Antibody mutations at an interface with steroid Delta-isomerase

The target is a steroid Delta-isomerase from Actinomycetes. Its site spans helices, strands and loops, mixing nonpolar side chains with charged groups and exposed backbone.

Target sequence: MPSRDEICAVVDSYVKLLGSHQIDELMELFHQGAVQHEPVGVRTNRGFDEIRAFFAESEDTPFTVSLLTPVTVVGKFAAMQMRVEREGLEDFASTDLFEFDDNCKILSITAVPDIKALIP

The binder is an antibody Fv, which starts as: VH: QVQLVQSGAEVKKPGASVKVSCKASGYFFFFFNIHWVRQAPGQGLEWIGYINILENETYYNQKFKNRVTMTRDTSTSTAYMELSRLRSEDTAVYYCARAPQTRTDKGHRMDIWGQGTTLTVSS VL: DIQMTQSPSSLSASVGDRVTITCKASQSLSWDGKNYLNWYQQKPGKAPKLLIYAASTLQSGVPSRFSGSGSGTDFTLTISPVQAEDFATYYCQQGYDRPLTFGAGTKLELK

All structures and binding outcomes here are predicted by computation, and none is measured. Numbering runs sequentially along each chain rather than following an antibody scheme. Binder residues are marked heavy or light, and the others belong to the target. Each candidate is made from, and compared with, the best design so far, called the parent.

Q: In CDR-H1, heavy Y27 makes a backbone hydrogen bond with target E57. In CDR-H3, heavy R103 forms a salt bridge with E90 and hydrogen bonds to the backbones of D91 and A117. What follows from Y to S at position 27 and R to L at position 103?

A: This candidate is less likely to bind, by the model, so the parent stays. Serine only grazes E57 and S58, while leucine rests against K116 and I119 without arginine's polar bonds. Either loss could be responsible.

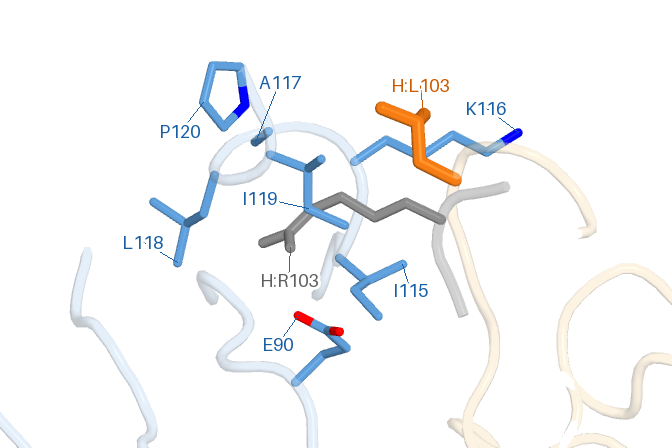
Heavy R to L at position 103 is shown near E90, K116 and I119, with the old side chain gray, the new one orange and target residues blue. Here and below, any dashes link polar atoms that lie close in one sampled model; some don't hold up in repeat predictions, and the text doesn't count them.

Q: Heavy F28 lies against target F54, E57, S58 and F63, heavy P100 against L89, and heavy Q101 against I115. How do F to Y at position 28, P to A at position 100 and Q to V at position 101 fare together?

A: The model finds binding more likely, and this becomes the parent. Tyrosine hydrogen bonds to E38 and retains F54, while alanine and valine keep their predecessors' partners. Valine may suit nonpolar I115 better than glutamine does, but the mutations' effects cannot be separated.

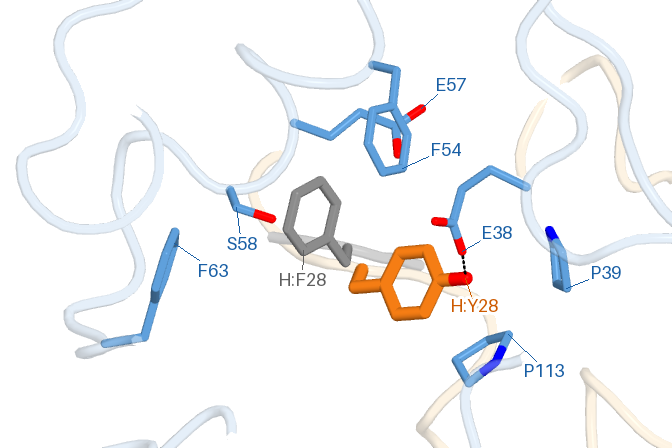
Heavy F to Y at position 28 is shown with target E38, F54 and F63.

Q: Light Y53, in the framework, just brushes target G88. What does Y to G at position 53 do?

A: Predicted binding is about the same, and the parent is kept. Glycine has no lasting target contact, and heavy R109 loses its hydrogen bond to the G88 backbone. This edge of the interface seems to contribute little.

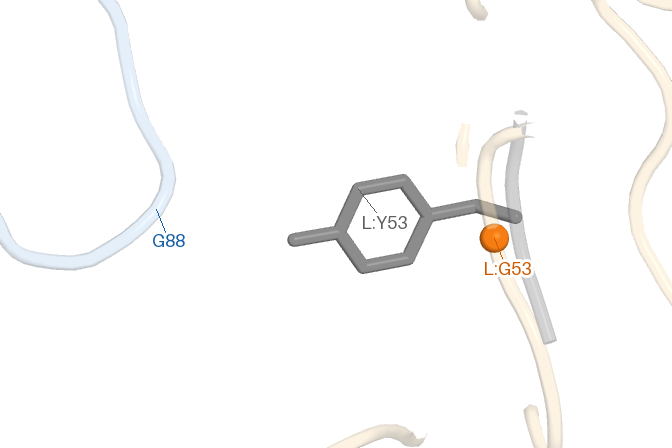
Light Y to G at position 53 is shown beside target G88.

Q: Heavy Y28 hydrogen bonds to target E38 and touches F54, while heavy F32 skims R86 and L89. What comes of Y to W at position 28 with F to W at position 32?

A: Binding becomes more likely in the model, and both mutations carry forward. Heavy W28 hydrogen bonds to the F54 backbone and nestles among F54, E57, S58 and F63, and heavy W32 settles against L89. The larger rings probably cover these surfaces more fully, though neither is tested alone.

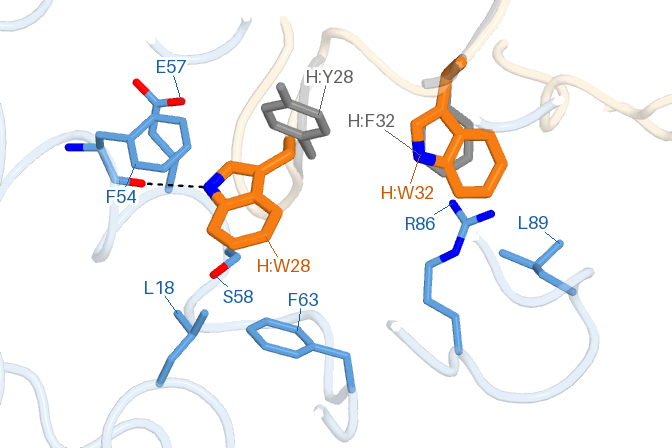
Heavy Y to W at position 28 and F to W at position 32 appear with target F54, F63 and L89.

Q: Heavy T102, in CDR-H3, has only faint contact with target E90 and K116. How does T to Y at position 102 compare?

A: It is predicted to be less likely to bind and is set aside. Tyrosine gains contact with L89, so the contacts do not explain the decline.

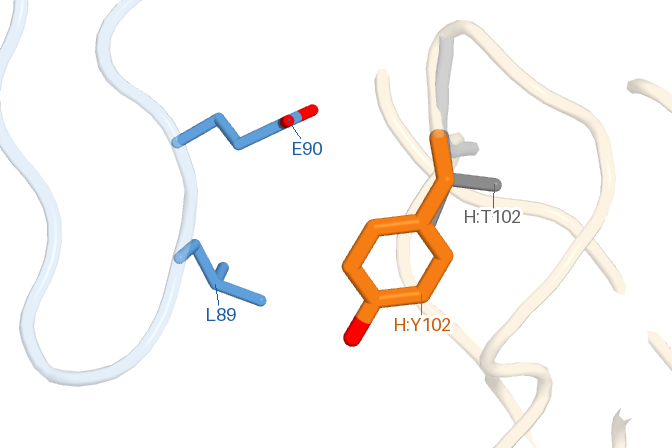
Heavy T to Y at position 102 is shown near target L89 and E90.

Q: Heavy W28 sits against target F54, E57, S58 and F63 and bonds to the F54 backbone. What is the effect of W to R at position 28?

A: The modelled chance of binding falls, so tryptophan stays. Arginine keeps only contact with F54, and heavy Q1, G26 and Y27 lose their backbone hydrogen bonds to the target, although heavy R98 gains a salt bridge with D60. A broad ring may help seat this whole stretch in a way that a flexible, charged chain cannot.

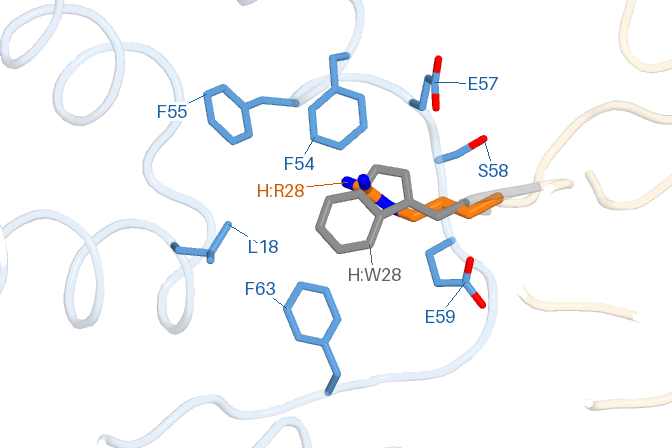
Heavy W to R at position 28 appears among target F54, E57, S58 and F63.

Q: Heavy R109, in CDR-H3, hydrogen bonds to the backbone of target G88. What happens with R to G at position 109?

A: The candidate is about as likely to bind, by the model, and the parent remains. Glycine makes no stable target contact, which suggests that the G88 bond is dispensable.

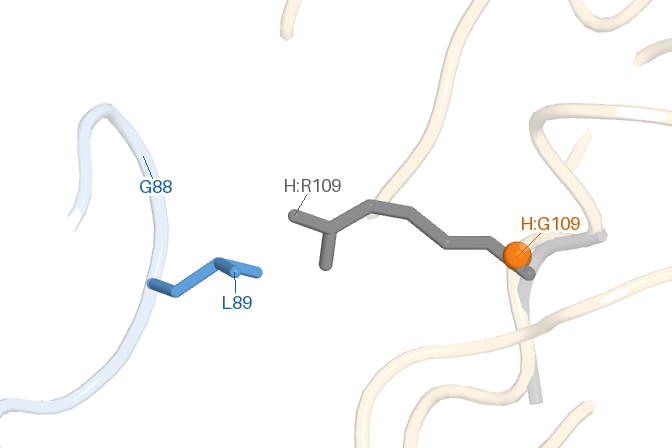
Heavy R to G at position 109 is shown with target G88 and L89.

Q: Heavy F30 leans on target P39 and F54, and heavy R103 pairs with E90 while bonding to the D91 and A117 backbones. Where do F to V at position 30 and R to D at position 103 lead?

A: They make binding less likely, by the model, and neither is kept. Valine reaches P39 but not F54. Aspartate gives up arginine's bonds and puts a negative charge near E90. Both repulsion and reduced nonpolar contact are plausible causes.

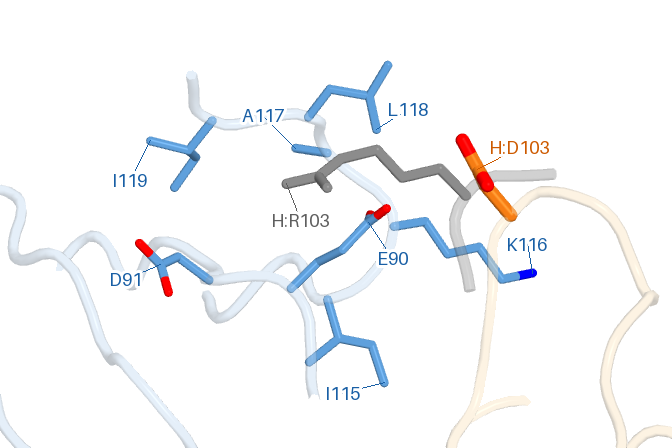
Heavy R to D at position 103 appears with target E90, D91 and A117.

Q: Heavy F31, in CDR-H1, contacts target F92, P113 and I115. What does F to L at position 31 bring?

A: The model rates this candidate more likely to bind, making it the parent. Leucine keeps F92 and I115 and lets go of P113. Its smaller, branched shape may fit this nonpolar patch more comfortably, though the contacts alone do not explain the gain.

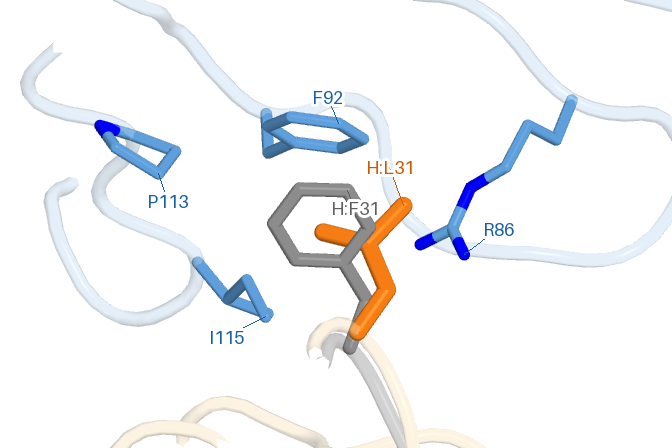
Heavy F to L at position 31 is shown against target F92, P113 and I115.

Q: Heavy L54, in CDR-H2, touches target P39, and heavy R103 links E90, D91 and A117. How does L to F at position 54 fare alongside R to Y at position 103?

A: Binding is far less likely in the model, and the parent stands. Phenylalanine spreads over P39, V42 and P113. Tyrosine keeps a bond from its own backbone to E90 and touches E90, K116 and L118, but the salt bridge and the bonds to D91 and A117 disappear. Added surface probably cannot replace them, although the phenylalanine may also carry a cost.

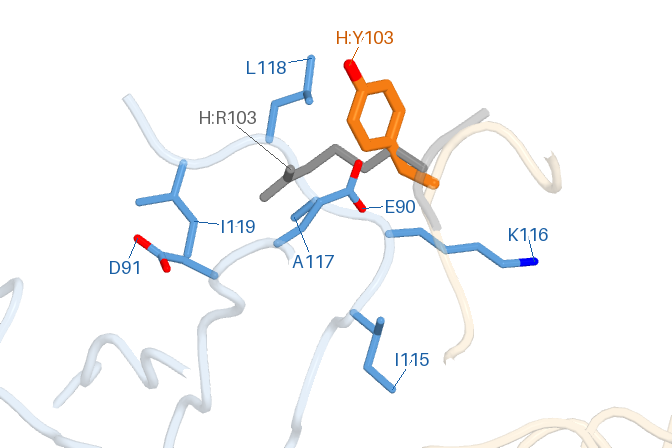
Heavy R to Y at position 103 appears near target E90, K116 and L118.

Q: Heavy A100 meets target L89, while heavy T102 grazes E90 and K116. What results from A to L at position 100 and T to D at position 102?

A: This pair lowers the predicted likelihood of binding and is dropped. Leucine still meets L89, but aspartate sits near the like charge of E90. Heavy R103 also loses its backbone bond and close packing with E90, suggesting that charge or bulk shifts the loop.

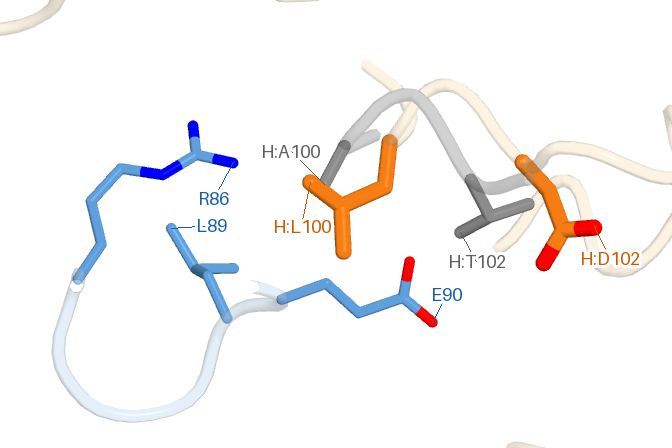
Heavy A to L at position 100 and T to D at position 102 appear with target R86, L89 and E90.

Q: Heavy F30 rests on target P39 and F54, and heavy R103 engages E90, D91, K116 and A117. What about F to L at position 30 with R to L at position 103?

A: By the model, this candidate is far less likely to bind, so the parent is retained. The antibody cannot be placed reliably, leaving its new contacts unknown. Leucine cannot supply arginine's charge or side-chain hydrogen bonds, a likely factor, but losing the phenylalanine ring may matter too.

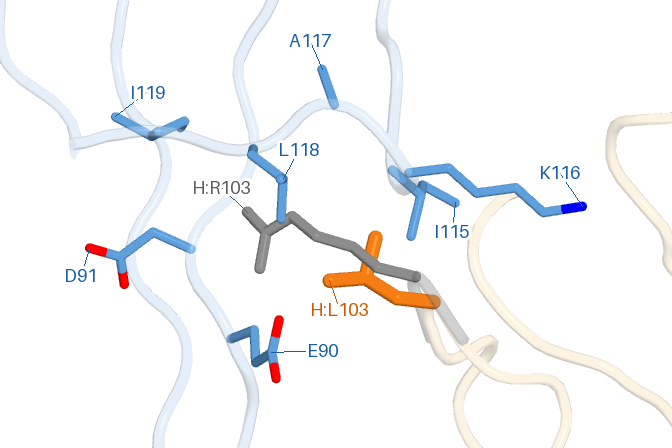
Heavy R to L at position 103 is drawn with target E90, D91 and K116.

Q: Heavy G26 and Y27 bond through their backbones to target T61 and E57, respectively, and heavy L31 touches F92 and I115. What follows from G to N at position 26, Y to E at position 27 and L to D at position 31?

A: The computed likelihood of binding drops sharply, and none is kept. Asparagine bonds to T61, glutamate forms a salt bridge with R43, and aspartate forms one with R86. However, glutamate also lies near negative E57, aspartate loses F92, and heavy W32 leaves L89. Repulsion and charge on a nonpolar patch may outweigh the new bridges.

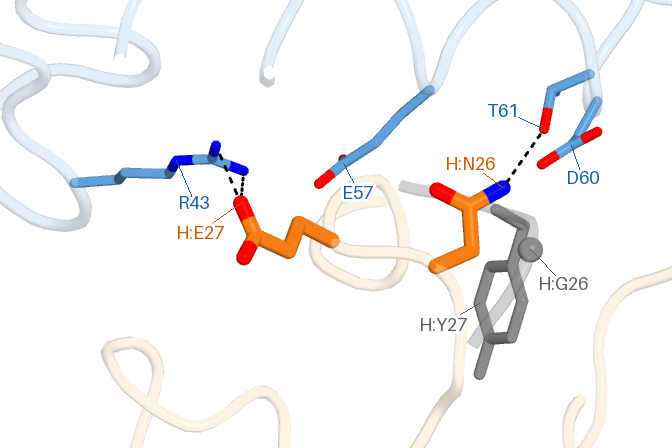
Heavy G to N at position 26 and Y to E at position 27 appear near target R43, E57 and T61, with the old binder overlaid on the new pose.

Q: Heavy L31 lies against target F92 and I115, and heavy R109 bonds to G88. How do L to A at position 31 and R to K at position 109 compare with the parent?

A: The model judges binding less likely, and the parent continues. Alanine only brushes R86 and I115, lysine skims G88 and L89, and heavy W28 trades its F54 hydrogen bond for one to S58. Since removing the heavy R109 side chain changes little, alanine is the likelier cause.

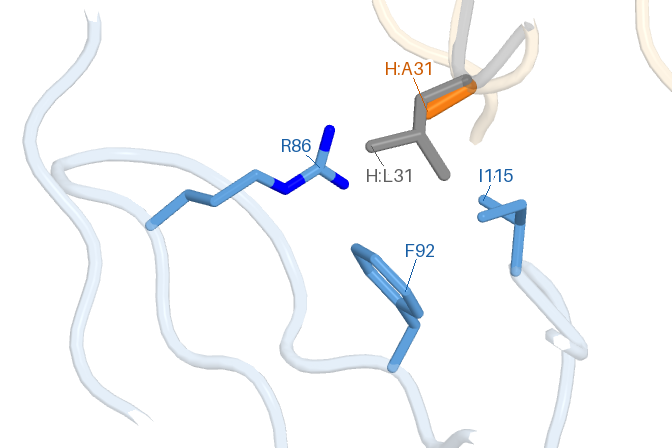
Heavy L to A at position 31 is shown with target R86, F92 and I115.

Q: Heavy A99 has no consistent target contact, while heavy R109 reaches the G88 backbone. What do A to V at position 99 and R to G at position 109 do?

A: Predicted binding is essentially unchanged, and neither carries forward. Neither new residue holds a target contact, though heavy D105 gains a salt bridge with K116. Again the G88 bond appears optional.

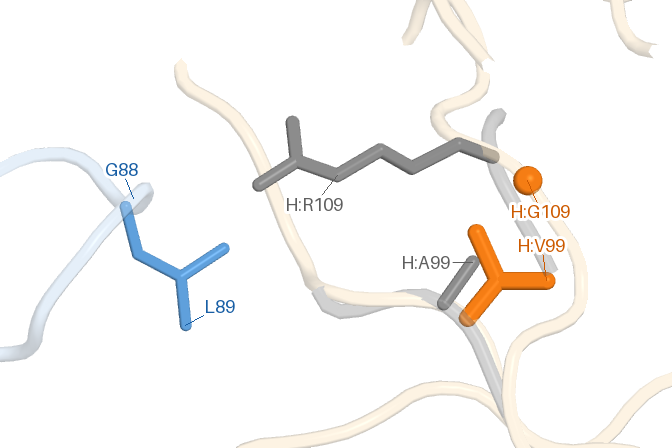
Heavy A to V at position 99 and R to G at position 109 appear with target G88 and L89.

Q: Heavy F30 contacts target P39 and F54, and heavy W32 covers L89. What comes of F to W at position 30 with W to V at position 32?

A: The result is less likely to bind, by the model, and is not adopted. The new tryptophan touches P39, F92, P113 and I115 but leaves F54, while valine falls short of L89. Either lost contact could account for this.

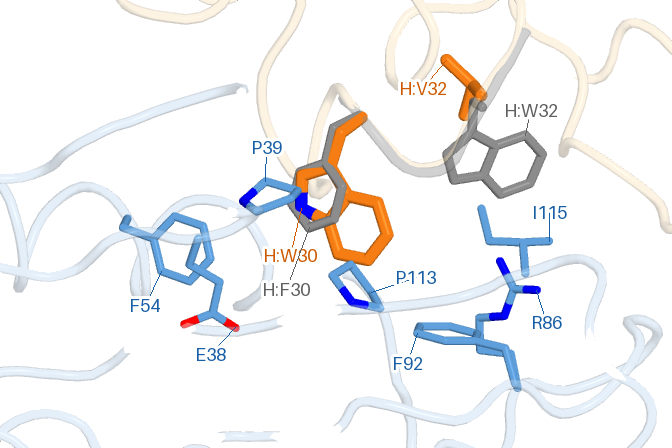
Heavy F to W at position 30 and W to V at position 32 appear with target P39, F54, L89 and F92.

Q: Heavy Y27 shares a backbone-to-backbone hydrogen bond with target E57. What happens with Y to Q at position 27?

A: The model sees little difference, so the parent stays. Glutamine preserves the bond, while heavy L54 gains contact with I115 and heavy V101 with K116. The backbone's placement seems to matter more here than the ring.

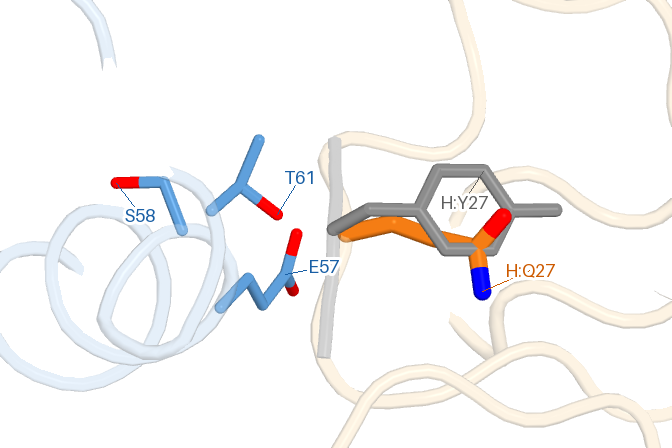
Heavy Y to Q at position 27 is shown near target E57, S58 and T61.

The best design overall carries heavy W28, L31, W32, A100 and V101, with the light chain unchanged. By the model, it is far more likely to bind than the start, and its interface is predicted with confidence.

Final sequences: VH: QVQLVQSGAEVKKPGASVKVSCKASGYWFFLWNIHWVRQAPGQGLEWIGYINILENETYYNQKFKNRVTMTRDTSTSTAYMELSRLRSEDTAVYYCARAAVTRTDKGHRMDIWGQGTTLTVSS VL: DIQMTQSPSSLSASVGDRVTITCKASQSLSWDGKNYLNWYQQKPGKAPKLLIYAASTLQSGVPSRFSGSGSGTDFTLTISPVQAEDFATYYCQQGYDRPLTFGAGTKLELK

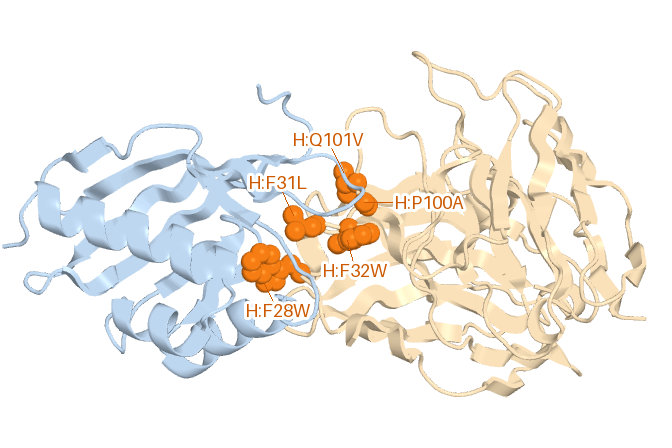
The final complex shows the target in pale blue and the binder in pale orange, with side chains that differ from the start as orange spheres.

The predictions favor an interface carried by CDR-H1 and CDR-H3. In CDR-H1, they favor a broad aromatic at heavy 28 against target F54 and F63, and a medium nonpolar side chain at heavy 31 against F92 and I115. Heavy G26 and Y27 supply backbone bonds. Heavy F30 on P39 and F54, and heavy W32 on L89, are also preferred, though that evidence comes from combined mutations.

In CDR-H3, the predictions favor compact nonpolar residues at heavy 100 and 101, and arginine at heavy 103 to pair with E90 and reach the D91 and A117 backbones. Every candidate replacing that arginine fares worse, although each carries another mutation. Heavy 99, heavy 109 and light 53 appear tolerant. The model's results argue against acidic side chains near E90 or E57, charge at heavy 28 or 31, and tyrosine at heavy 102, even when such changes add new contacts.